The target is the polymerase beta nucleotidyltransferase domain-containing protein from the Parcubacteria group.

Target sequence: MSKDKVKKIVCSYAAELKKSNFPFASIFWFGSTAKGLANKFSDIDVAIFSDKLRRFENSSALWMAGSNVDGRIEPHGFTVADFNDKNNPMVNEIKKTGIRIV

Starting nanobody, numbered sequentially along the chain: QVQLVESGGGLVQAGGSLRLSCAASGSISSINKTGWYRQAPGKQRELVATIFSNGITNYADSVKGRFTISRDNAKNTVYLQMNSLKPEDTAVYYCRHKQLVGFQTEGYWGQGTQVTVSS

Predicted structure:
Amino acid sequence: MSKDKVKKIVCSYAAELKKSNFPFASIFWFGSTAKGLANKFSDIDVAIFSDKLRRFENSSALWMAGSNVDGRIEPHGFTVADFNDKNNPMVNEIKKTGIRIV
Amino acid sequence: QVQLVESGGGLVQAGGSLRLSCAASGSISSINKTGWYRQAPGKQRELVATIFSNGITNYADSVKGRFTISRDNAKNTVYLQMNSLKPEDTAVYYCRHKQLVGFQTEGYWGQGTQVTVSS
Repeated sequence: MSKDKVKKIVCSYAAELKKSNFPFASIFWFGSTAKGLANKFSDIDVAIFSDKLRRFENSSALWMAGSNVDGRIEPHGFTVADFNDKNNPMVNEIKKTGIRIV
Repeated sequence: QVQLVESGGGLVQAGGSLRLSCAASGSISSINKTGWYRQAPGKQRELVATIFSNGITNYADSVKGRFTISRDNAKNTVYLQMNSLKPEDTAVYYCRHKQLVGFQTEGYWGQGTQVTVSS
């Protein structure tokens, strides 16, 4: 699957979250598909930064938005404060190689 | 830890039907999705259908109208009803379970079940 095709899917995911009125500060596309290293089995990793995700129970909305877009989307929820957590390897990867979509 | 067991595969004539089962056991989260993937000889593995814990389903275009994914929550089992089977549906079918535990996503694969559709 081409990188352009994956980017369109991620943009559709961001649009779906906006349509559902889920508040967020930013959305990043990251992981192997964003780095151009993916194969057809790869998940589409998407990071959502939102203070609504301080409670992990609100993470179900991220999975529900994925259900309307593409089953390969792998959402990862973070608080806005998590962006500065230097001890989180996933956040470090997002900052190093991720692509901000919104 | 989650273990997945696929069953229901076999040999069937074109136009026939099969029902695949994916039974999950272990520590199953309420926020999850289960997908059926298939891999034909010499081809890449592809997503066929997904059911989310809220009941929403997605299908690949090649199977829409012929395949139905469903879930029995009491048995922690996801089914793939395959109707109007074609030789092109011949593949090993894999169940993949993904779940959210706290802030972490866990993923598990079954061992696969063979489906062979003869002309």

All structures and outcomes here were computed, and binding was never measured.

## Trial 1: N54S, L100I and F103Y

N54 in CDR2 rested against target M64. In CDR3, L100 lay on target S59 and W63, and F103 on target F56. With N54S, L100I and F103Y together, predicted affinity fell, so the starting design remained the parent sequence. The variant could not be placed reliably, leaving the cause unclear.

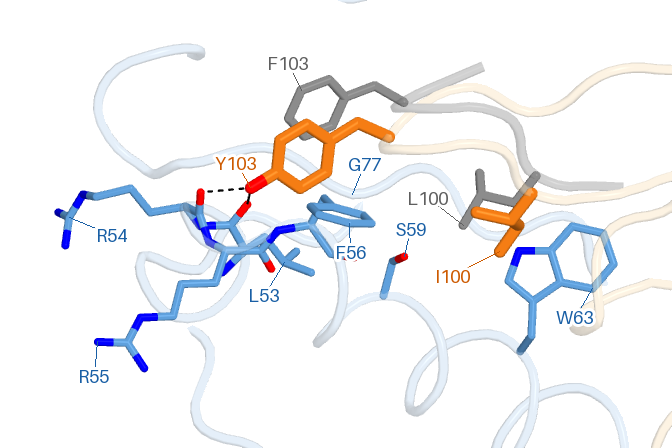
F103Y and L100I near target F56, S59 and W63, with old side chains gray, new ones orange and target residues blue. Here and below, any dashes link polar atoms that lie close in one sampled model; the text counts only contacts that most of the models share.

## Trial 2: F52D

F52D replaced a CDR2 ring that touched target W63, G66, S67 and G71. Predicted affinity fell, and the binding position became uncertain. A small, charged aspartate probably cannot replace phenylalanine's nonpolar packing against tryptophan and glycine.

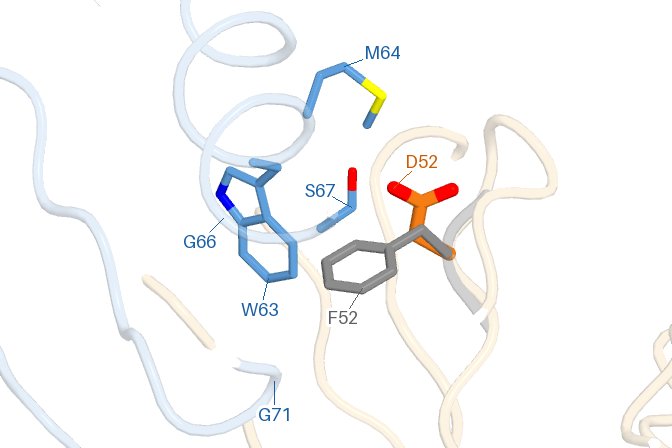
F52D, overlaid on the parent's pose, near target W63, S67 and G71.

## Trial 3: I31L, K33E and L100F

In CDR1, I31 touched target S60 and W63, while K33 lay on W63 and hydrogen-bonded to the target backbone at G71 and I73. CDR3's L100 met target S59 and W63. Combining I31L, K33E and L100F made predicted affinity fall sharply, with no dependable pose. The charge reversal is a plausible cause, since glutamate cannot donate hydrogen bonds to backbone carbonyls, but it was not tested alone.

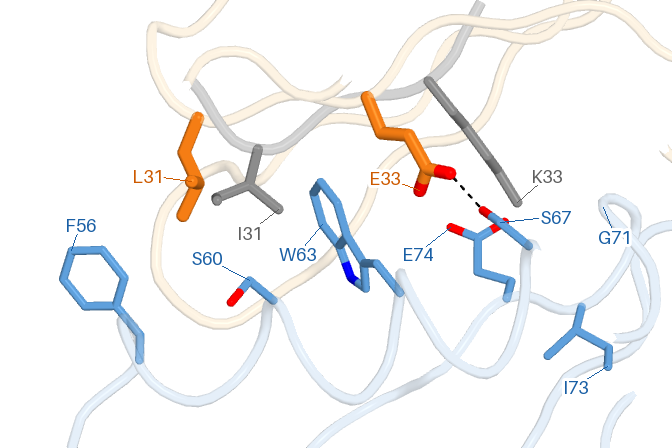
K33E and I31L beside target S60, W63, G71 and I73.

## Trial 4: G102F

G102F added a ring at a CDR3 glycine that only grazed target F56. Predicted affinity held about level, and the swap was not kept. The new ring did settle against target F56, so an added contact need not bring a gain. Losing glycine's flexibility may have offset it.

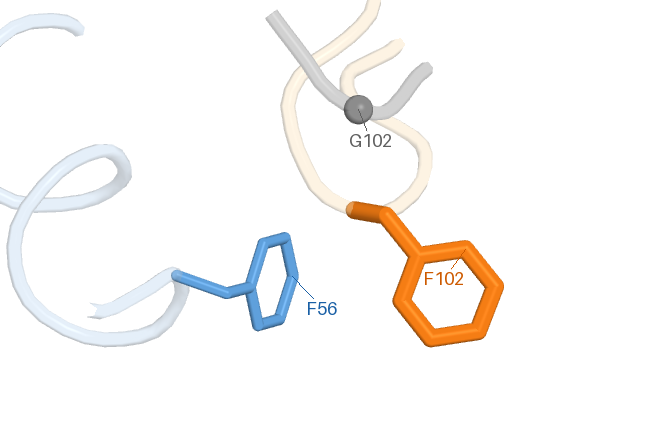
G102F next to target F56.

## Trial 5: K98A and Q99W

In CDR3, K98 formed salt bridges with target D43 and E74 and leaned on target W63, which the binder's Q99 just brushed. After K98A and Q99W, predicted affinity rose, and this variant became the parent sequence.

A98 still touched target W63, while W99 made no lasting contact. The binder's K33 gained a salt bridge with target D43 and contact with E74, though it lost its bond to I73. Binder I31 and R45 also lost packing. Removing one lysine may have let another take its place beside the acidic residues, but neither swap can be credited separately.

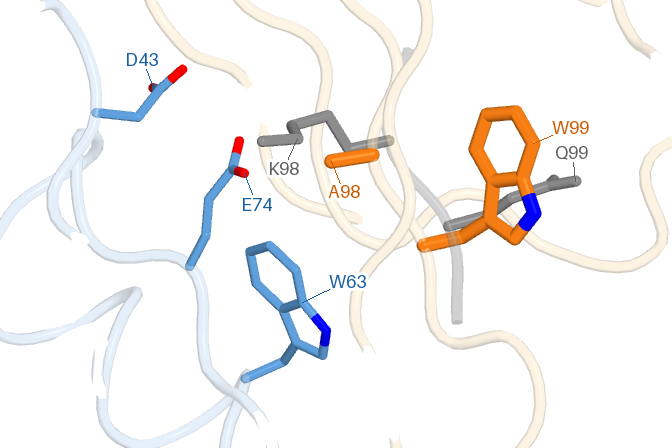
K98A and Q99W with target D43, W63 and E74.

## Trial 6: N58S

N58S shortened a CDR2 residue that now lightly touched target S67, D70 and G71. The result was a fall in predicted affinity. Serine only skimmed target G71, and framework Y37 lost contact with target S42. Serine may be too short to reach this stretch of the target usefully.

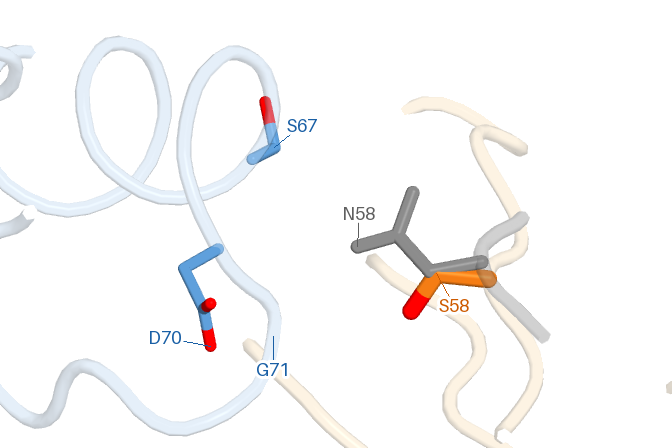
N58S near target S67, D70 and G71.

## Trial 7: I31L

I31L was next tried alone, in a parent sequence where this CDR1 isoleucine had no stable target contact. Predicted affinity rose, and the swap was carried forward.

L31 reached target S60. Binder K33 regained its bond to the backbone of target I73, while binder I56 and Q104 picked up target S67 and H76, respectively. Some contacts went, including those from binder K33 and Y37 to target D43. Leucine branches farther from the backbone than isoleucine, which probably suited the target's helix surface better.

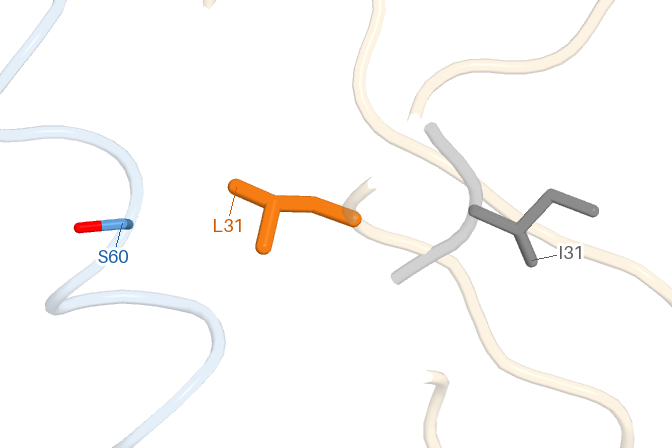
I31L beside target S60.

## Trial 8: A98V and F103Y

In CDR3, A98 had only faint contact with target W63 and E74. F103 nestled among target L53, R55, F56, S59 and G77, pairing backbones with G77. With A98V and F103Y, predicted affinity fell steeply, and no reliable complex emerged. Both variants carrying F103Y had lost ground, suggesting that this site tolerates a hydroxyl poorly, although other swaps accompanied it each time.

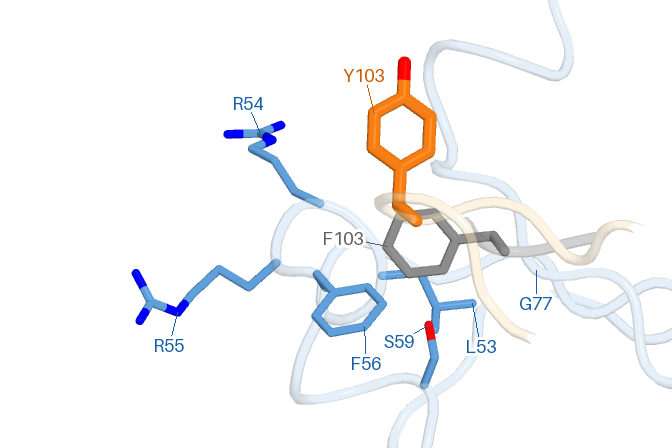
F103Y among target L53, R55, F56, S59 and G77.

## Trial 9: T50D, N54H and N58R

T50D, N54H and N58R all altered CDR2. T50 had rested on target G71 and N54 on target M64, while N58 now hydrogen-bonded to the target backbone at S67 and G71. Predicted affinity rose, and all three swaps entered the parent sequence.

D50 only grazed target G71. H54 kept target M64 and added a hydrogen bond to S67, and R58 bonded to the target backbone at S67 and N68. Elsewhere, binder Q39 gained a bond to the backbone of target N39. Histidine and arginine may suit the polar groups at the end of the target's helix, though the individual contributions are unknown.

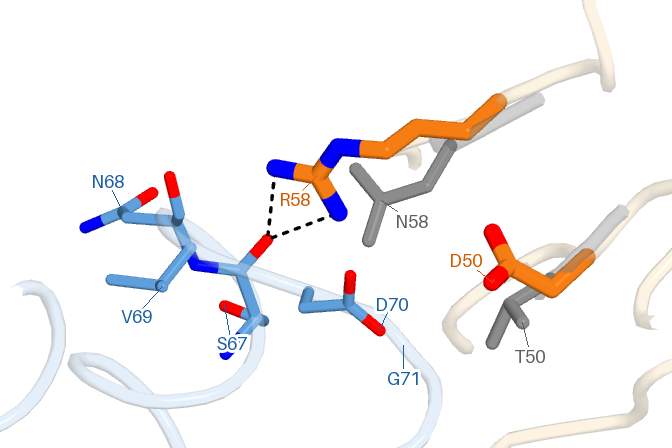
N58R and T50D along target S67 to G71.

## Trial 10: I56F

I56F enlarged a CDR2 side chain that sat against target S67. A large fall in predicted affinity followed, and the binder's placement became doubtful. The rigid ring was perhaps too bulky for the space beside the helix.

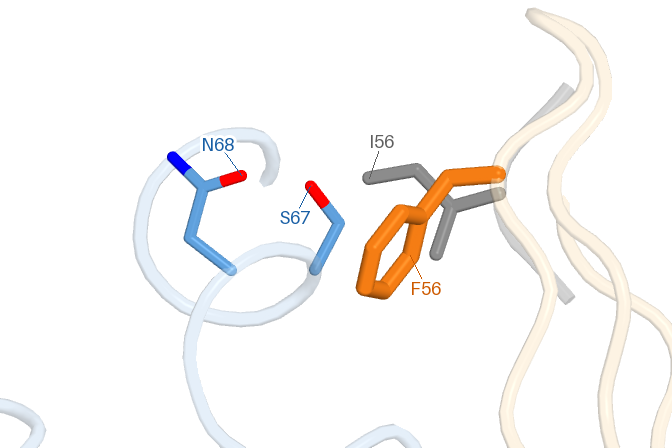
I56F near target S67 and N68.

## Trial 11: T105I

T105I changed a CDR3 residue that touched target W63 and E74 and bonded to the backbone of target P75 through both its backbone and its side chain. Predicted affinity fell heavily, leaving no trustworthy pose. Isoleucine is branched like threonine but larger and without a hydroxyl, so crowding or a lost hydrogen bond could be responsible.

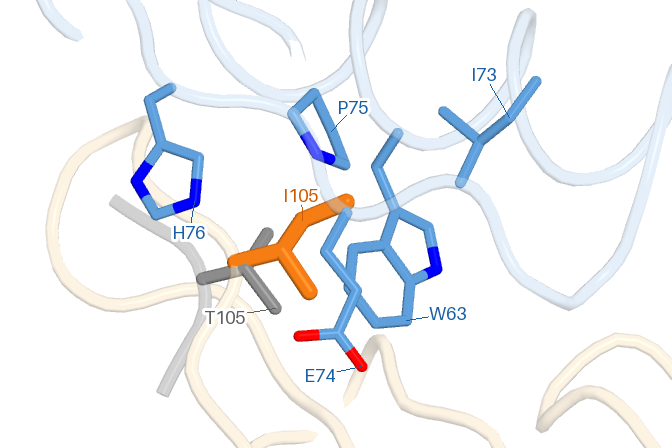
T105I, overlaid on the parent's pose, with target W63, E74 and P75.

## Trial 12: F52H, F103W and T105P

CDR2's F52 covered target W63, S67 and G71. In CDR3, F103 occupied the site around target F56 and G77, and T105 bonded to target P75. F52H, F103W and T105P together sent predicted affinity falling far below that of the parent sequence, with no clear binding position. Proline lacks both the backbone NH and the hydroxyl, which could have disrupted pairing with the target strand, but either ring swap may also have hurt.

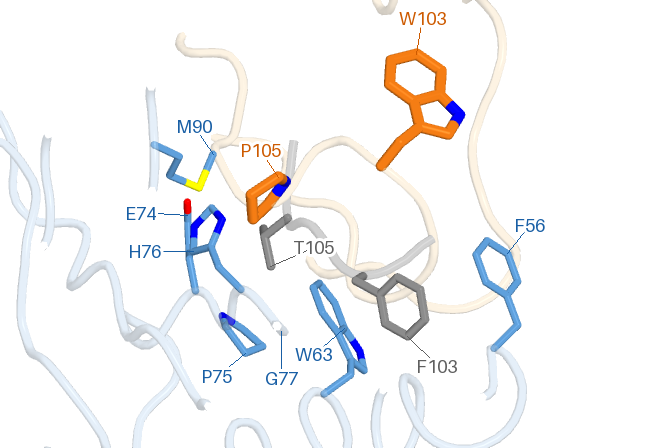
F103W and T105P, overlaid on the parent's pose, near target F56, W63, P75 and G77.

## Trial 13: T105K

T105K put a positive charge where the CDR3 threonine met target W63, E74 and P75. Despite the nearby glutamate, predicted affinity fell sharply. The complex was too uncertain to interpret, but all the swaps at this position were consistent with a need for a small hydrogen-bonding side chain.

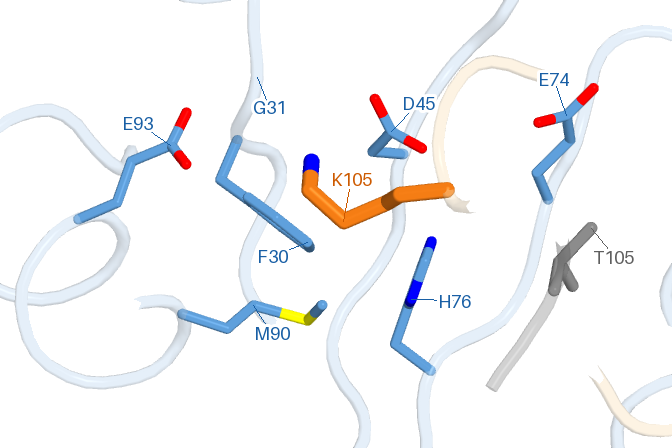
T105K, overlaid on the parent's pose, with target D45, E74, H76 and E93.

## Trial 14: H54L, I56V and L100M

In CDR2, H54 touched target M64 and bonded to target S67, against which I56 also rested. CDR3's L100 lay on target S59 and W63. Under H54L, I56V and L100M, predicted affinity fell a long way.

L54 kept target M64 but lost the hydrogen bond, V56 scarcely reached target S67, and M100 retained leucine's partners. Binder L31, Y37 and Q39 also lost contacts. A looser hold around target S67 is a likely contributor.

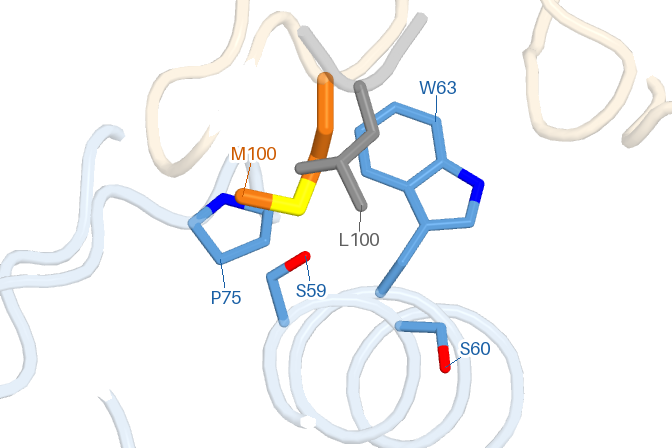
L100M near target S59, S60, W63 and P75.

## Trial 15: F52Y and R96L

F52 in CDR2 lay against target W63, S67 and G71, while R96 in CDR3 touched target D43 and formed a salt bridge with E74. F52Y with R96L produced a steep fall in predicted affinity and no convincing pose. Leucine cannot make that salt bridge, and tyrosine's hydroxyl may fit poorly, so either could explain the loss.

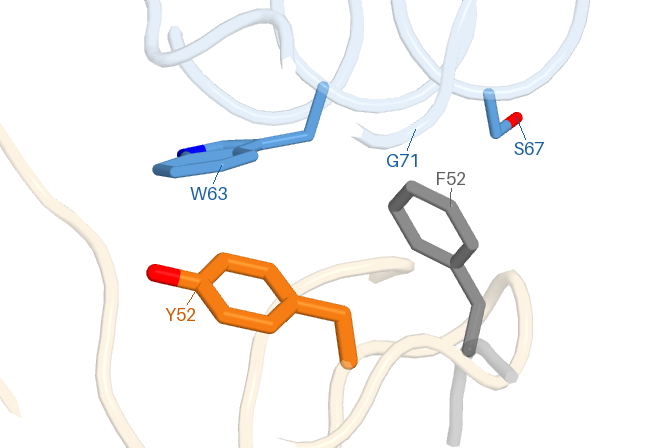
F52Y beside target W63, S67 and G71.

## Trial 16: R58P and L100M

CDR2's R58 bonded to the target backbone at S67 and N68, and CDR3's L100 touched target S59 and W63. When R58P and L100M were combined, predicted affinity fell. P58 made no persistent contact, M100 added target P75, and binder R96 lost its packing on target D43. The missing hydrogen bonds probably outweighed any extra packing.

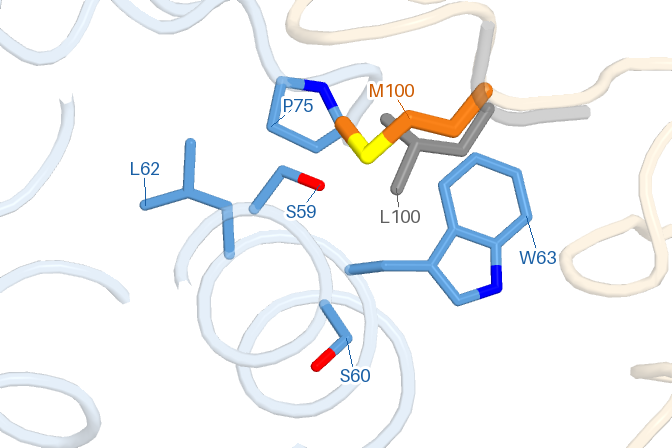
L100M with target S59, L62, W63 and P75.

## What the predictions favor

The best design was the one from trial 9, carrying I31L, T50D, N54H, N58R, K98A and Q99W. Its predicted affinity was far above that of the start, and its interface was modelled with confidence.

Final sequence: QVQLVESGGGLVQAGGSLRLSCAASGSISSLNKTGWYRQAPGKQRELVADIFSHGITRYADSVKGRFTISRDNAKNTVYLQMNSLKPEDTAVYYCRHAWLVGFQTEGYWGQGTQVTVSS

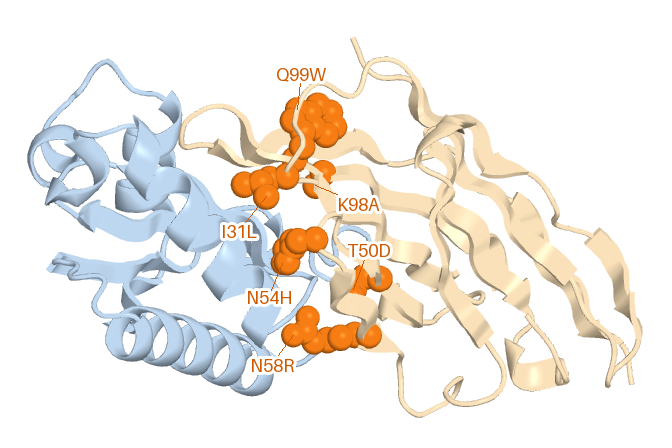
The final complex, with the target pale blue, the binder pale orange and side chains that differ from the start as orange spheres.

The predictions favor a binder that surrounds target W63 with nonpolar side chains: leucine at 31 and 100, and phenylalanine at 52. CDR3 pairs with the target strand at P75 and G77, using phenylalanine at 103 and the small, hydroxyl-bearing threonine at 105.

Around target S67 and N68, they favor hydrogen-bond donors at binder positions 54 and 58, here histidine and arginine, with isoleucine at 56. Binder K33 and R96 supply positive charge for the target's acidic D43 and E74, while the lysine at 98 was dispensable when swapped alongside Q99W.

Single swaps argue against aspartate at 52, a bulky ring at 56, serine at 58, and isoleucine or lysine at 105. Combined swaps argue, less firmly, against enlarging F103, removing the positive charge at 33 or 96, or giving up the hydrogen bonds at 54 and 58.